The surface in question belongs to dihydrofolate reductase from Pseudomonadota, where helices and loops form a patch of mixed hydrophobic and charged side chains. The binder was a 68-residue minibinder with two helices.

Target sequence: MTTSSGQLTLIVATDLNNGIGINNTLPWRLPEDLAHFKRTTSGHAILMGRKTFDSIGRPLPNRRNIVITRNAGWQHDGVETAGSLQEAAALCAGAPAFIIGGAQIYAEALPLADRLIITRIAQTFDCDAFFPALDQQVWQETAREEHHSETSGLDYAFVTYERR

Starting binder: SEEELKKVFEEAEDFAIYYFRSFLKRNLKRLKKYGNSKKVYRKLAKEFFEFALEIFADFLEDYLRENQ

Structure prediction before any mutation:
């Protein structure tokens, strides 16, 4: 296993069934998670699939935006492109990087990741996209912050996992 | 600083725009079905702006805490 690249972290919010979205949108309203995402990723590289970028619509400020796409002709001002997850990680050249979706990119990245930061939302939502189930022999929970959102009524936790 | 606060506002705006696009996708059937109903438009707008306000409030709170 190579350790020459920088720390690769997956950041994601999931419902009780590892659901992450429906029709390329979030099924929940949890502004506290958007703030947490901003705090966690600001100043670092964020790596995403093209559908995730299209849902956001423009590059997020104060972050290095890298879009993974096989379409060599795709480009967008303020965005770096890579043809593969491996190419995207190489562009980061030892700096920390965050995978922010979608489902296919999470599935490809999970075997390579060093850390997971997962917002666990304690409800079930209608979802058509899912985060992979975690092998507890591979991933150890190392931190957990329990929260309640007064505005949405949701119970959630920010959970950190590290590779054993 | 004023420049740092401007960046906070810009990012909050980016997330509000992201939510607005997602909001429309989720509610498209309601808009098509009830497109001439002012009551439906008001309900959808209220839901959007309540969420957008919370994004701004949380981002500003974080900024103020970090600049104590």
């Amino acid at each position: 296993m190579t350790t020459s690249s920088g720390q690769l972290t997956l950041i994601v919010a999931t419902d009780l069934n590892n659901g992450i979205g429906i029709n390329n949108t979030l099924p929940w309203r949890l502004p506290e998670d958007l703030a947490h995402f901003k705090r966690t990723t600001s100043g670092h590289a964020i790596l995403m699939g093209r559908k995730t970028f299209d849902s956001i619509g423009r590059p997020l400020p104060n972050r290095r935006n890298i879009v993974i796409t096989r379409n060599a002709g795709w480009q967008h001002d303020g965005v770096e492109t890579a043809g593969s997850l491996q190419e995207a990680a190489a562009l980061c050249a030892g700096a920390p990087a965050f995978i922010i979706g979608g489902a296919q990119i999470y599935a490809e990245a999970l075997p390579l990741a060093d850390r997971l930061i997962i917002t666990r939302i304690a409800q079930t939502f209608d979802c058509d996209a899912f985060f992979p189930a975690l092998d507890q022999q591979v991933w150890q929970e190392t931190a957990r912050e329990e929260h309640h959102s007064e505005t949405s009524g949701l119970d959630y936790a920010f959970v950190t996992y590290e590779r054993r | 600083s004023e420049e740092e606060l401007k960046k906070v506002f810009e990012e909050a705006e980016d997330f509000a725009i992201y939510y607005f696009r997602s909001f429309l996708k989720r509610n498209l059937k309601r808009l098509k079905k009830y497109g001439n109903s002012k009551k439906v438009y008001r309900k959808l707008a209220k839901e959007f702006f309540e969420f957008a306000l919370e994004i701004f409030a949380d981002f500003l709170e974080d900024y103020l805490r970090e600049n104590q």

All structures and outcomes here came from model predictions, not from experiments. Each trial mutated the best binder so far, which I call the baseline, and was compared with it.

The first trial's E11R/Y19A variant showed reduced predicted binding. These mutations reversed a charge and removed an aromatic ring on binder helix 1. Neither the start nor the variant had a reliable pose, so contacts could not explain the loss.

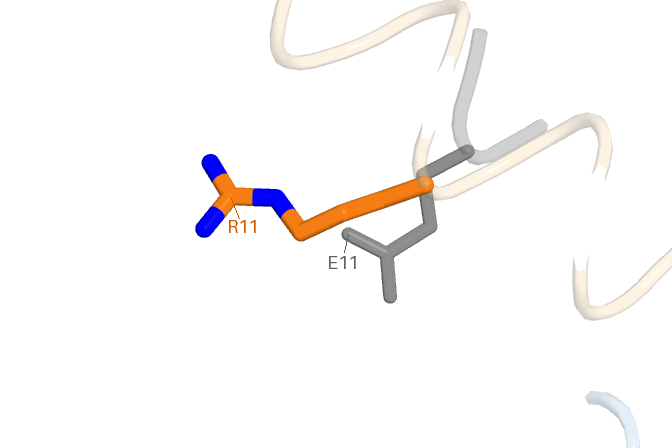
E11R, with the old binder laid onto the new pose and no target residue near enough to draw; close-ups show old side chains in gray, new ones in orange and target residues in blue. Here and below, any dashes link polar atoms that lie close in one sampled model; some don't hold up in repeat predictions, and the text doesn't count them.

With E11Q alone, binding was likely to be poorer. Glutamine keeps the size of glutamate without its charge, which hinted that the acid mattered, although there was still no dependable pose to check.

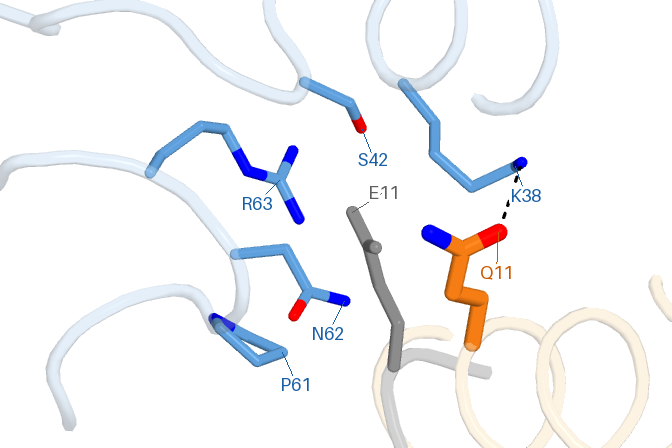
E11Q beside target K38, P61 and R63.

In the D14E/Y19F/F51L/I55V variant, predicted recognition of the target was poorer. Helix 1 got a longer acid and lost a hydroxyl, while two hydrophobic side chains on helix 2 shrank. The placement remained uncertain, and no single mutation could be blamed.

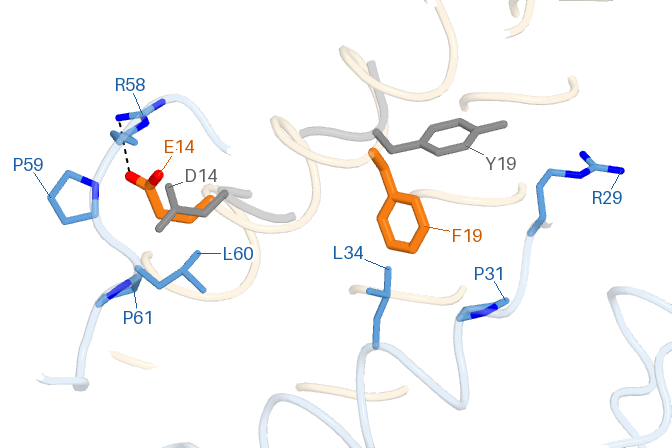
D14E and Y19F with target R29, P31, L34, R58 and L60.

The K7D/V8T/E50S/E54D variant showed improved predicted binding and became the baseline, now with a well-defined pose. On helix 1, D7 grazed target P61 and N62, and T8 rested against target K38. On helix 2, D54 lay against target P31 and T151, while S50 had no lasting partner. Trading a lysine for an acid may have suited this basic surface, but the four mutations were not tested separately.

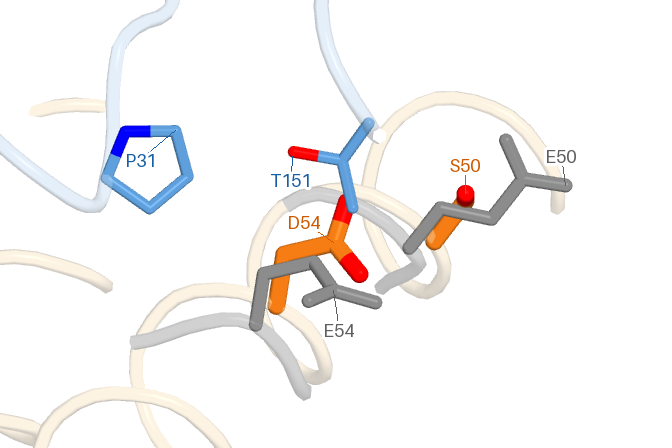
E54D and E50S with target P31 and T151.

With F59Q and D62E on helix 2, binding was likely to be far poorer. F59 had nestled against target L34, A35 and K38, and D62 had formed a salt bridge with target R39. The variant no longer docked reliably. Glutamine is a poor substitute for a ring on a nonpolar patch, and the longer acid may also have disturbed the ion pair.

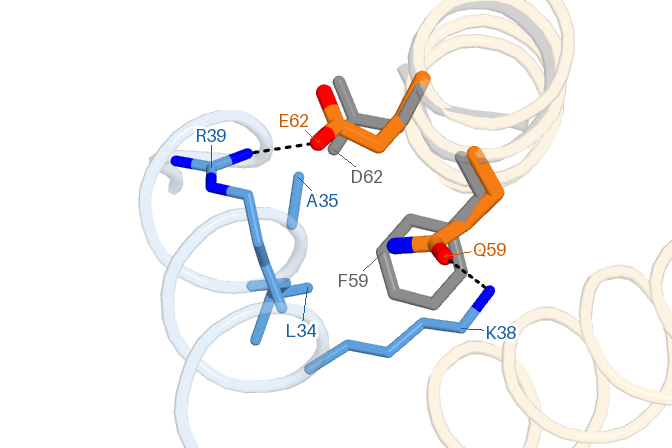
F59Q and D62E with target L34, A35, K38 and R39.

In the E13P/F15M variant, modelled recognition was poorer. On helix 1, E13 had paired with target R58, and F15 had sat against target L34, F37 and L60. The pose became uncertain. Proline removes the charge and tends to break helices, while methionine replaces a flat ring with a flexible chain, so either could have contributed.

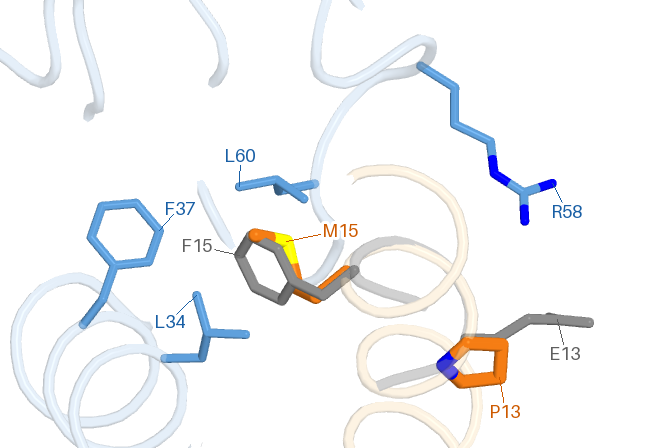
F15M and E13P with target L34, F37, R58 and L60.

The K6R variant showed essentially unchanged predicted binding and was not kept. Neither side chain made a persistent target contact from this spot early in helix 1, and the charge stayed the same.

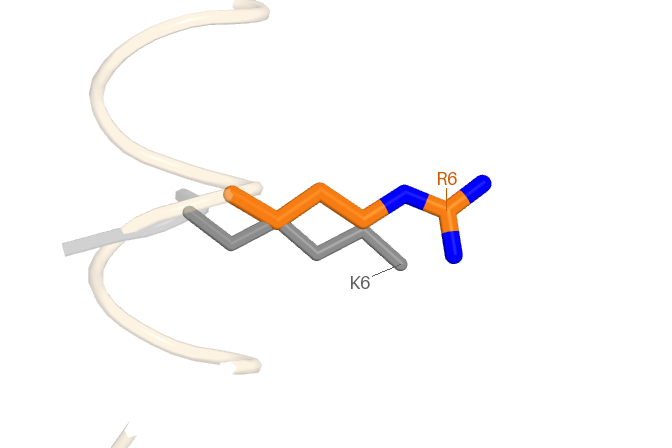
K6R, with no target residue close enough to draw.

With Y18F on helix 1, binding was likely to be comparable. Tyrosine had touched target L26 and S55 and hydrogen-bonded to the L26 backbone. Phenylalanine gave up the bond, kept the packing and also reached target T25, suggesting that the hydroxyl was dispensable. The baseline retained tyrosine.

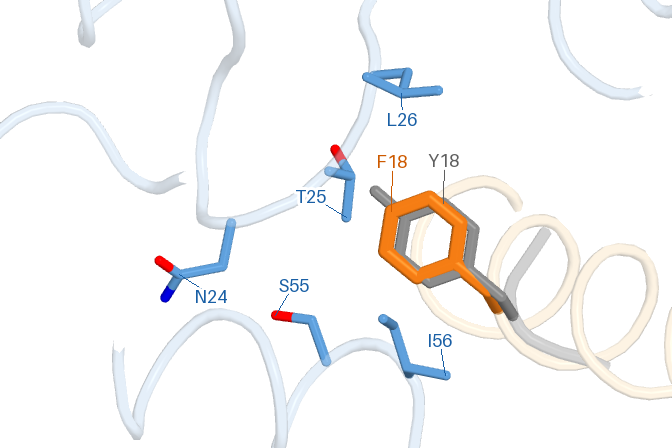
Y18F with target T25, L26 and S55.

In the F15I variant, predicted recognition was far poorer. The ring that had met target L34, F37 and L60 was gone, and so was the defined pose. Isoleucine is also hydrophobic, but it is shorter and branches next to the backbone. Together with the earlier methionine variant, this suggested that the patch needed the reach and shape of an aromatic ring.

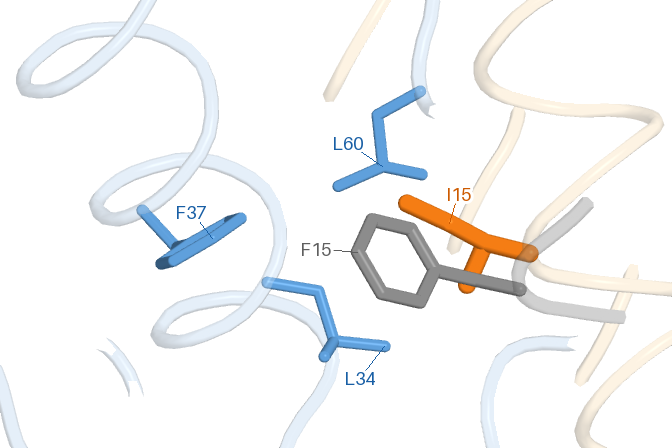
F15I with target L34, F37 and L60.

The T8Y/Y19L/R21Y/F51N variant showed sharply reduced predicted binding. In the baseline, T8 touched target K38, R21 hydrogen-bonded to the backbone of target S55, and F51 on helix 2 covered target R29 and P31. Y19 had no consistent partner at this stage. The variant could not be placed with confidence. Swapping the F51 ring for a small amide was one plausible cause among several.

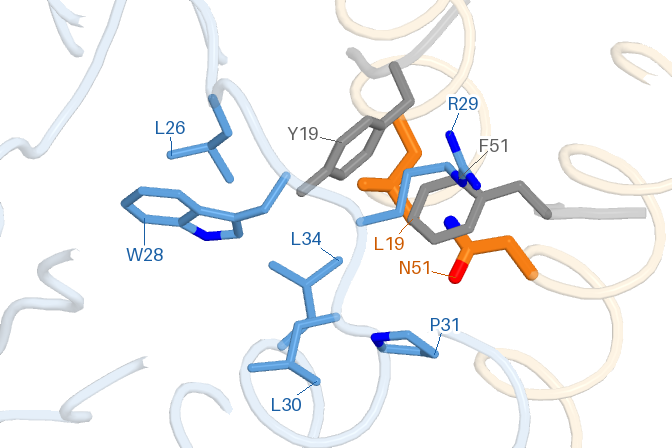
F51N and Y19L with target L26, W28, R29, P31 and L34.

With E11Y, F23E, I55V and E66N, binding was likely to be much poorer. E11 had lain against target K38 and P61 and formed a salt bridge with target R63. I55 had contacted target L34, E66 had only brushed target R39, and F23 had no stable target contact. No reliable pose remained. Losing the salt bridge may have hurt, as may shrinking I55 or putting a charge in place of F23.

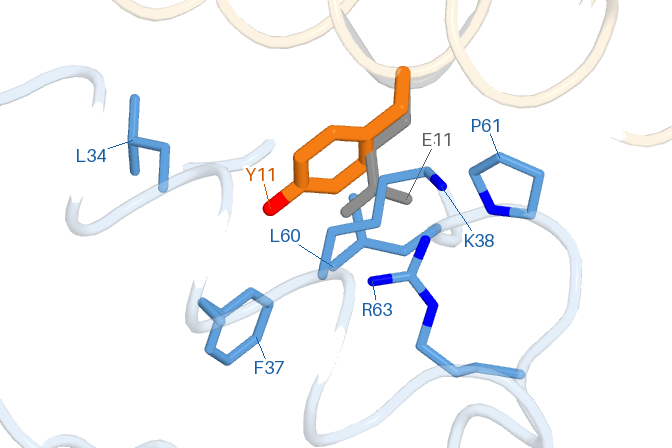
E11Y with target K38, L60, P61 and R63.

In the E11I variant, modelled recognition was poorer. This single mutation was enough to leave the pose unresolved. Isoleucine might offer packing to target K38 and P61, but it cannot pair with target R63, which supported a role for the acid.

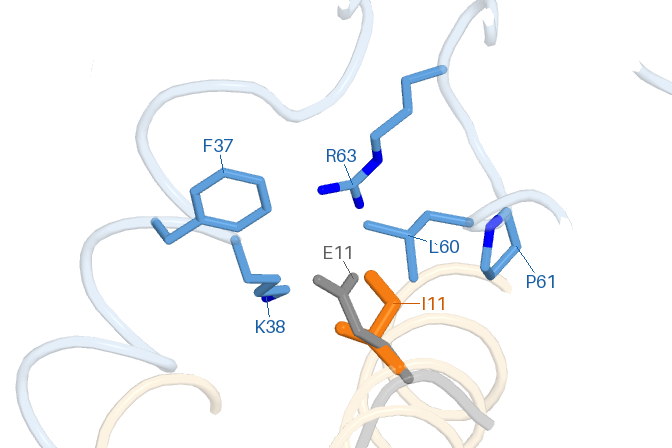
E11I with target K38, P61 and R63.

The D58L variant showed improved predicted binding and was carried forward. The aspartate on helix 2 had hydrogen-bonded to the backbone of target E32, but it also sat near that residue's negative charge. Leucine instead packed against target P31 and E32. Relief of the repulsion, along with the nonpolar contact, probably outweighed the loss of the hydrogen bond and of the contact between binder T8 and target K38.

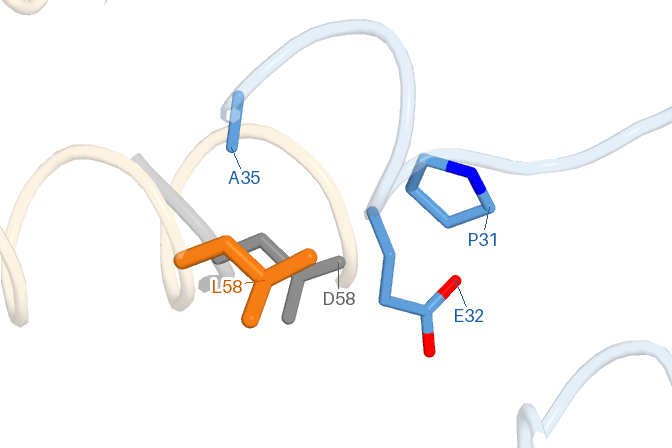
D58L with target P31, E32 and A35.

With D14I on helix 1, binding was likely to be far better, and this became the baseline. Aspartate had formed a salt bridge with target R58. Isoleucine kept the packing against R58 and extended to target L60, while binder D7 settled onto target P61. An arginine offers a nonpolar stem as well as a charged tip, and covering that stem and the nearby leucine was apparently worth more than the ion pair.

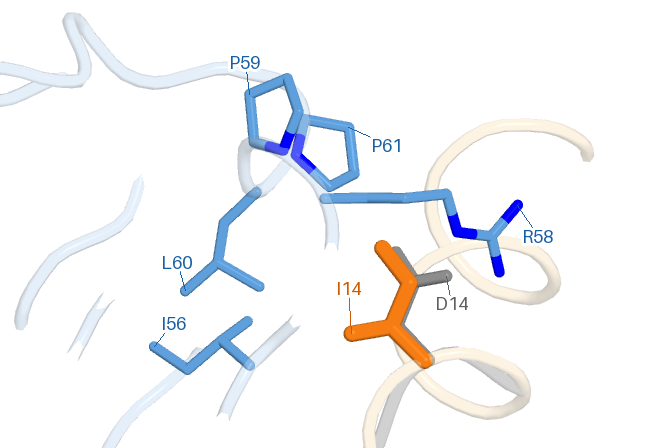
D14I with target R58, L60 and P61.

In the E11P variant, predicted recognition was far poorer. The glutamate that had met target K38, P61 and R63 was removed, and the binder lost its clear placement. Besides giving up the salt bridge, proline probably distorted helix 1, because it lacks the backbone NH needed for helical hydrogen bonding.

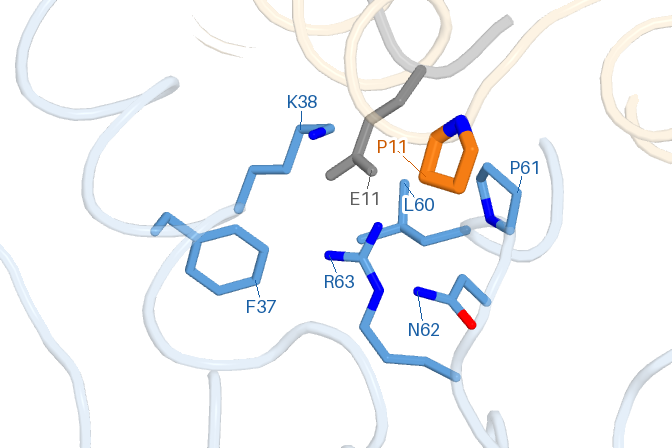
E11P, laid onto the earlier design's pose, with target K38, P61 and R63.

The N36D/I55L variant showed improved predicted binding, and both mutations were kept. Position 36, in the binder's loop, had no regular target contact before or after. On helix 2, L55 kept the contact with target L34 and added target P31. Elsewhere, binder R26 gained packing against target P27. Target R29 changed partners, losing a hydrogen bond with binder Y19 while gaining one with S50 and a salt bridge with D54 on the binder. Leucine may have seated the helix better, though its effect was not separated from that of N36D.

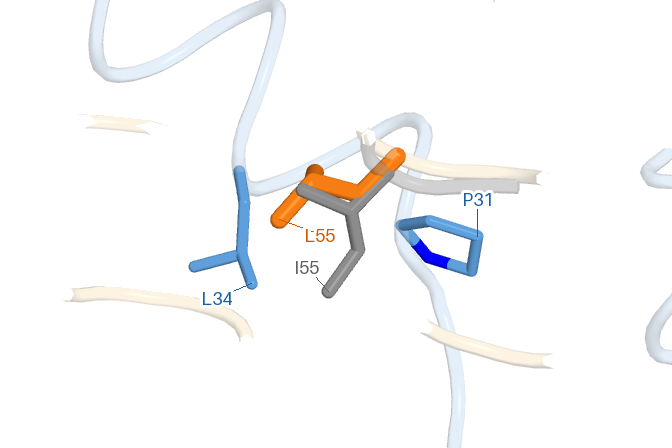
I55L with target P31 and L34.

With K25V and R26V on helix 1, binding was likely to be poorer. K25 had leaned on target T25, whereas V25 met target N23. R26 had reached target I22 and P27 and hydrogen-bonded to the backbone of target L26, but V26 held on to nothing. Binder F51 and L58 also lost contact with target L34 and A35, respectively. The valines were probably too short to hold this target loop in the same way.

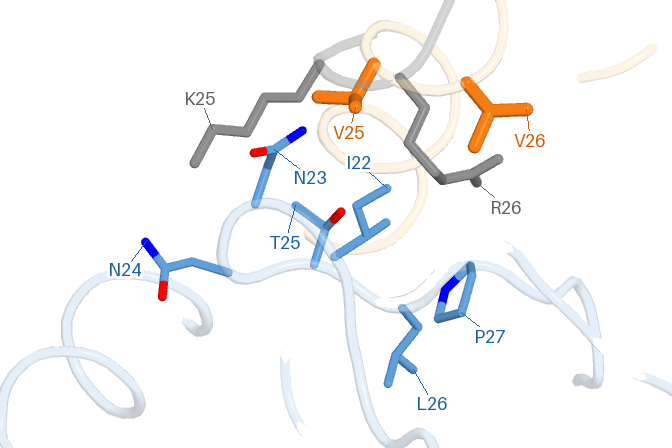
R26V and K25V with target I22, N23, T25, L26 and P27.

In the E13R variant, predicted recognition was intact, with no clear gain, so glutamate stayed. A salt bridge from helix 1 to target R58 gave way to two positive charges close together. The contacts did not explain why this cost so little, though flexible, solvent-exposed charges often interact weakly.

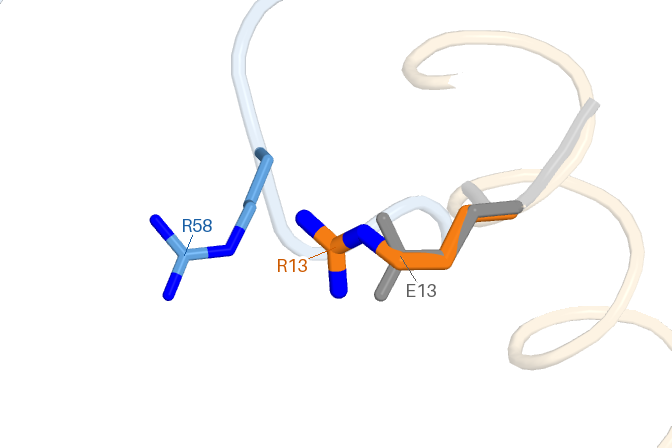
E13R with target R58.

The best design overall was the baseline reached with N36D/I55L. It carried K7D, V8T, D14I, N36D, E50S, E54D, I55L and D58L, had a confidently modelled interface, and was predicted to bind far better than the start.

Final binder: SEEELKDTFEEAEIFAIYYFRSFLKRNLKRLKKYGDSKKVYRKLAKEFFSFALDLFALFLEDYLRENQ

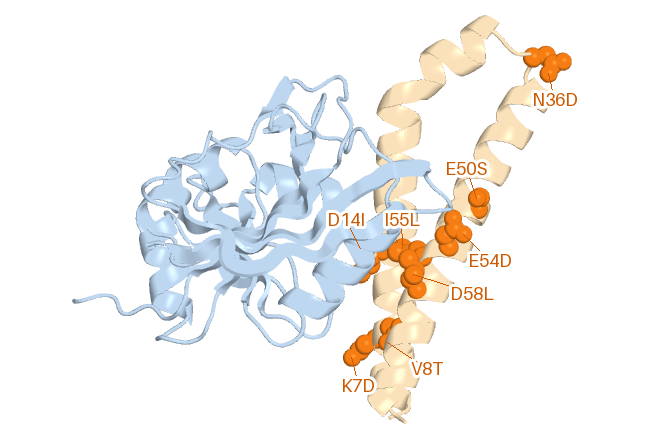
The final complex, with the target in pale blue, the binder in pale orange and side chains that differ from the start as orange spheres.

For this target, the predictions favored a hydrophobic center spread over both binder helices. On helix 1, that meant aromatic F15 against target L34, F37 and L60, nonpolar I14 against target R58 and L60, and a ring at position 18, with or without a hydroxyl. On helix 2, F51, L55, L58 and F59 covered the target from R29 to K38, although only position 58 was tested alone.

Around that center, the favored design set binder acids against target arginines: E11 with R63, D62 with R39, and E47 and D54 with R29. Its long R21 and R26 side chains reached the target backbone. The salt bridges were not equally valuable, since every variant lacking E11 fared worse, whereas binder position 13 tolerated a charge reversal.

The predictions argued against acids at binder positions 14 and 58, against replacing E11, and against losing the ring at 15. With less certainty, because other changes were involved, they also disfavored prolines in helix 1, polar replacements for F51 or F59, and valines at binder positions 25, 26 and 55.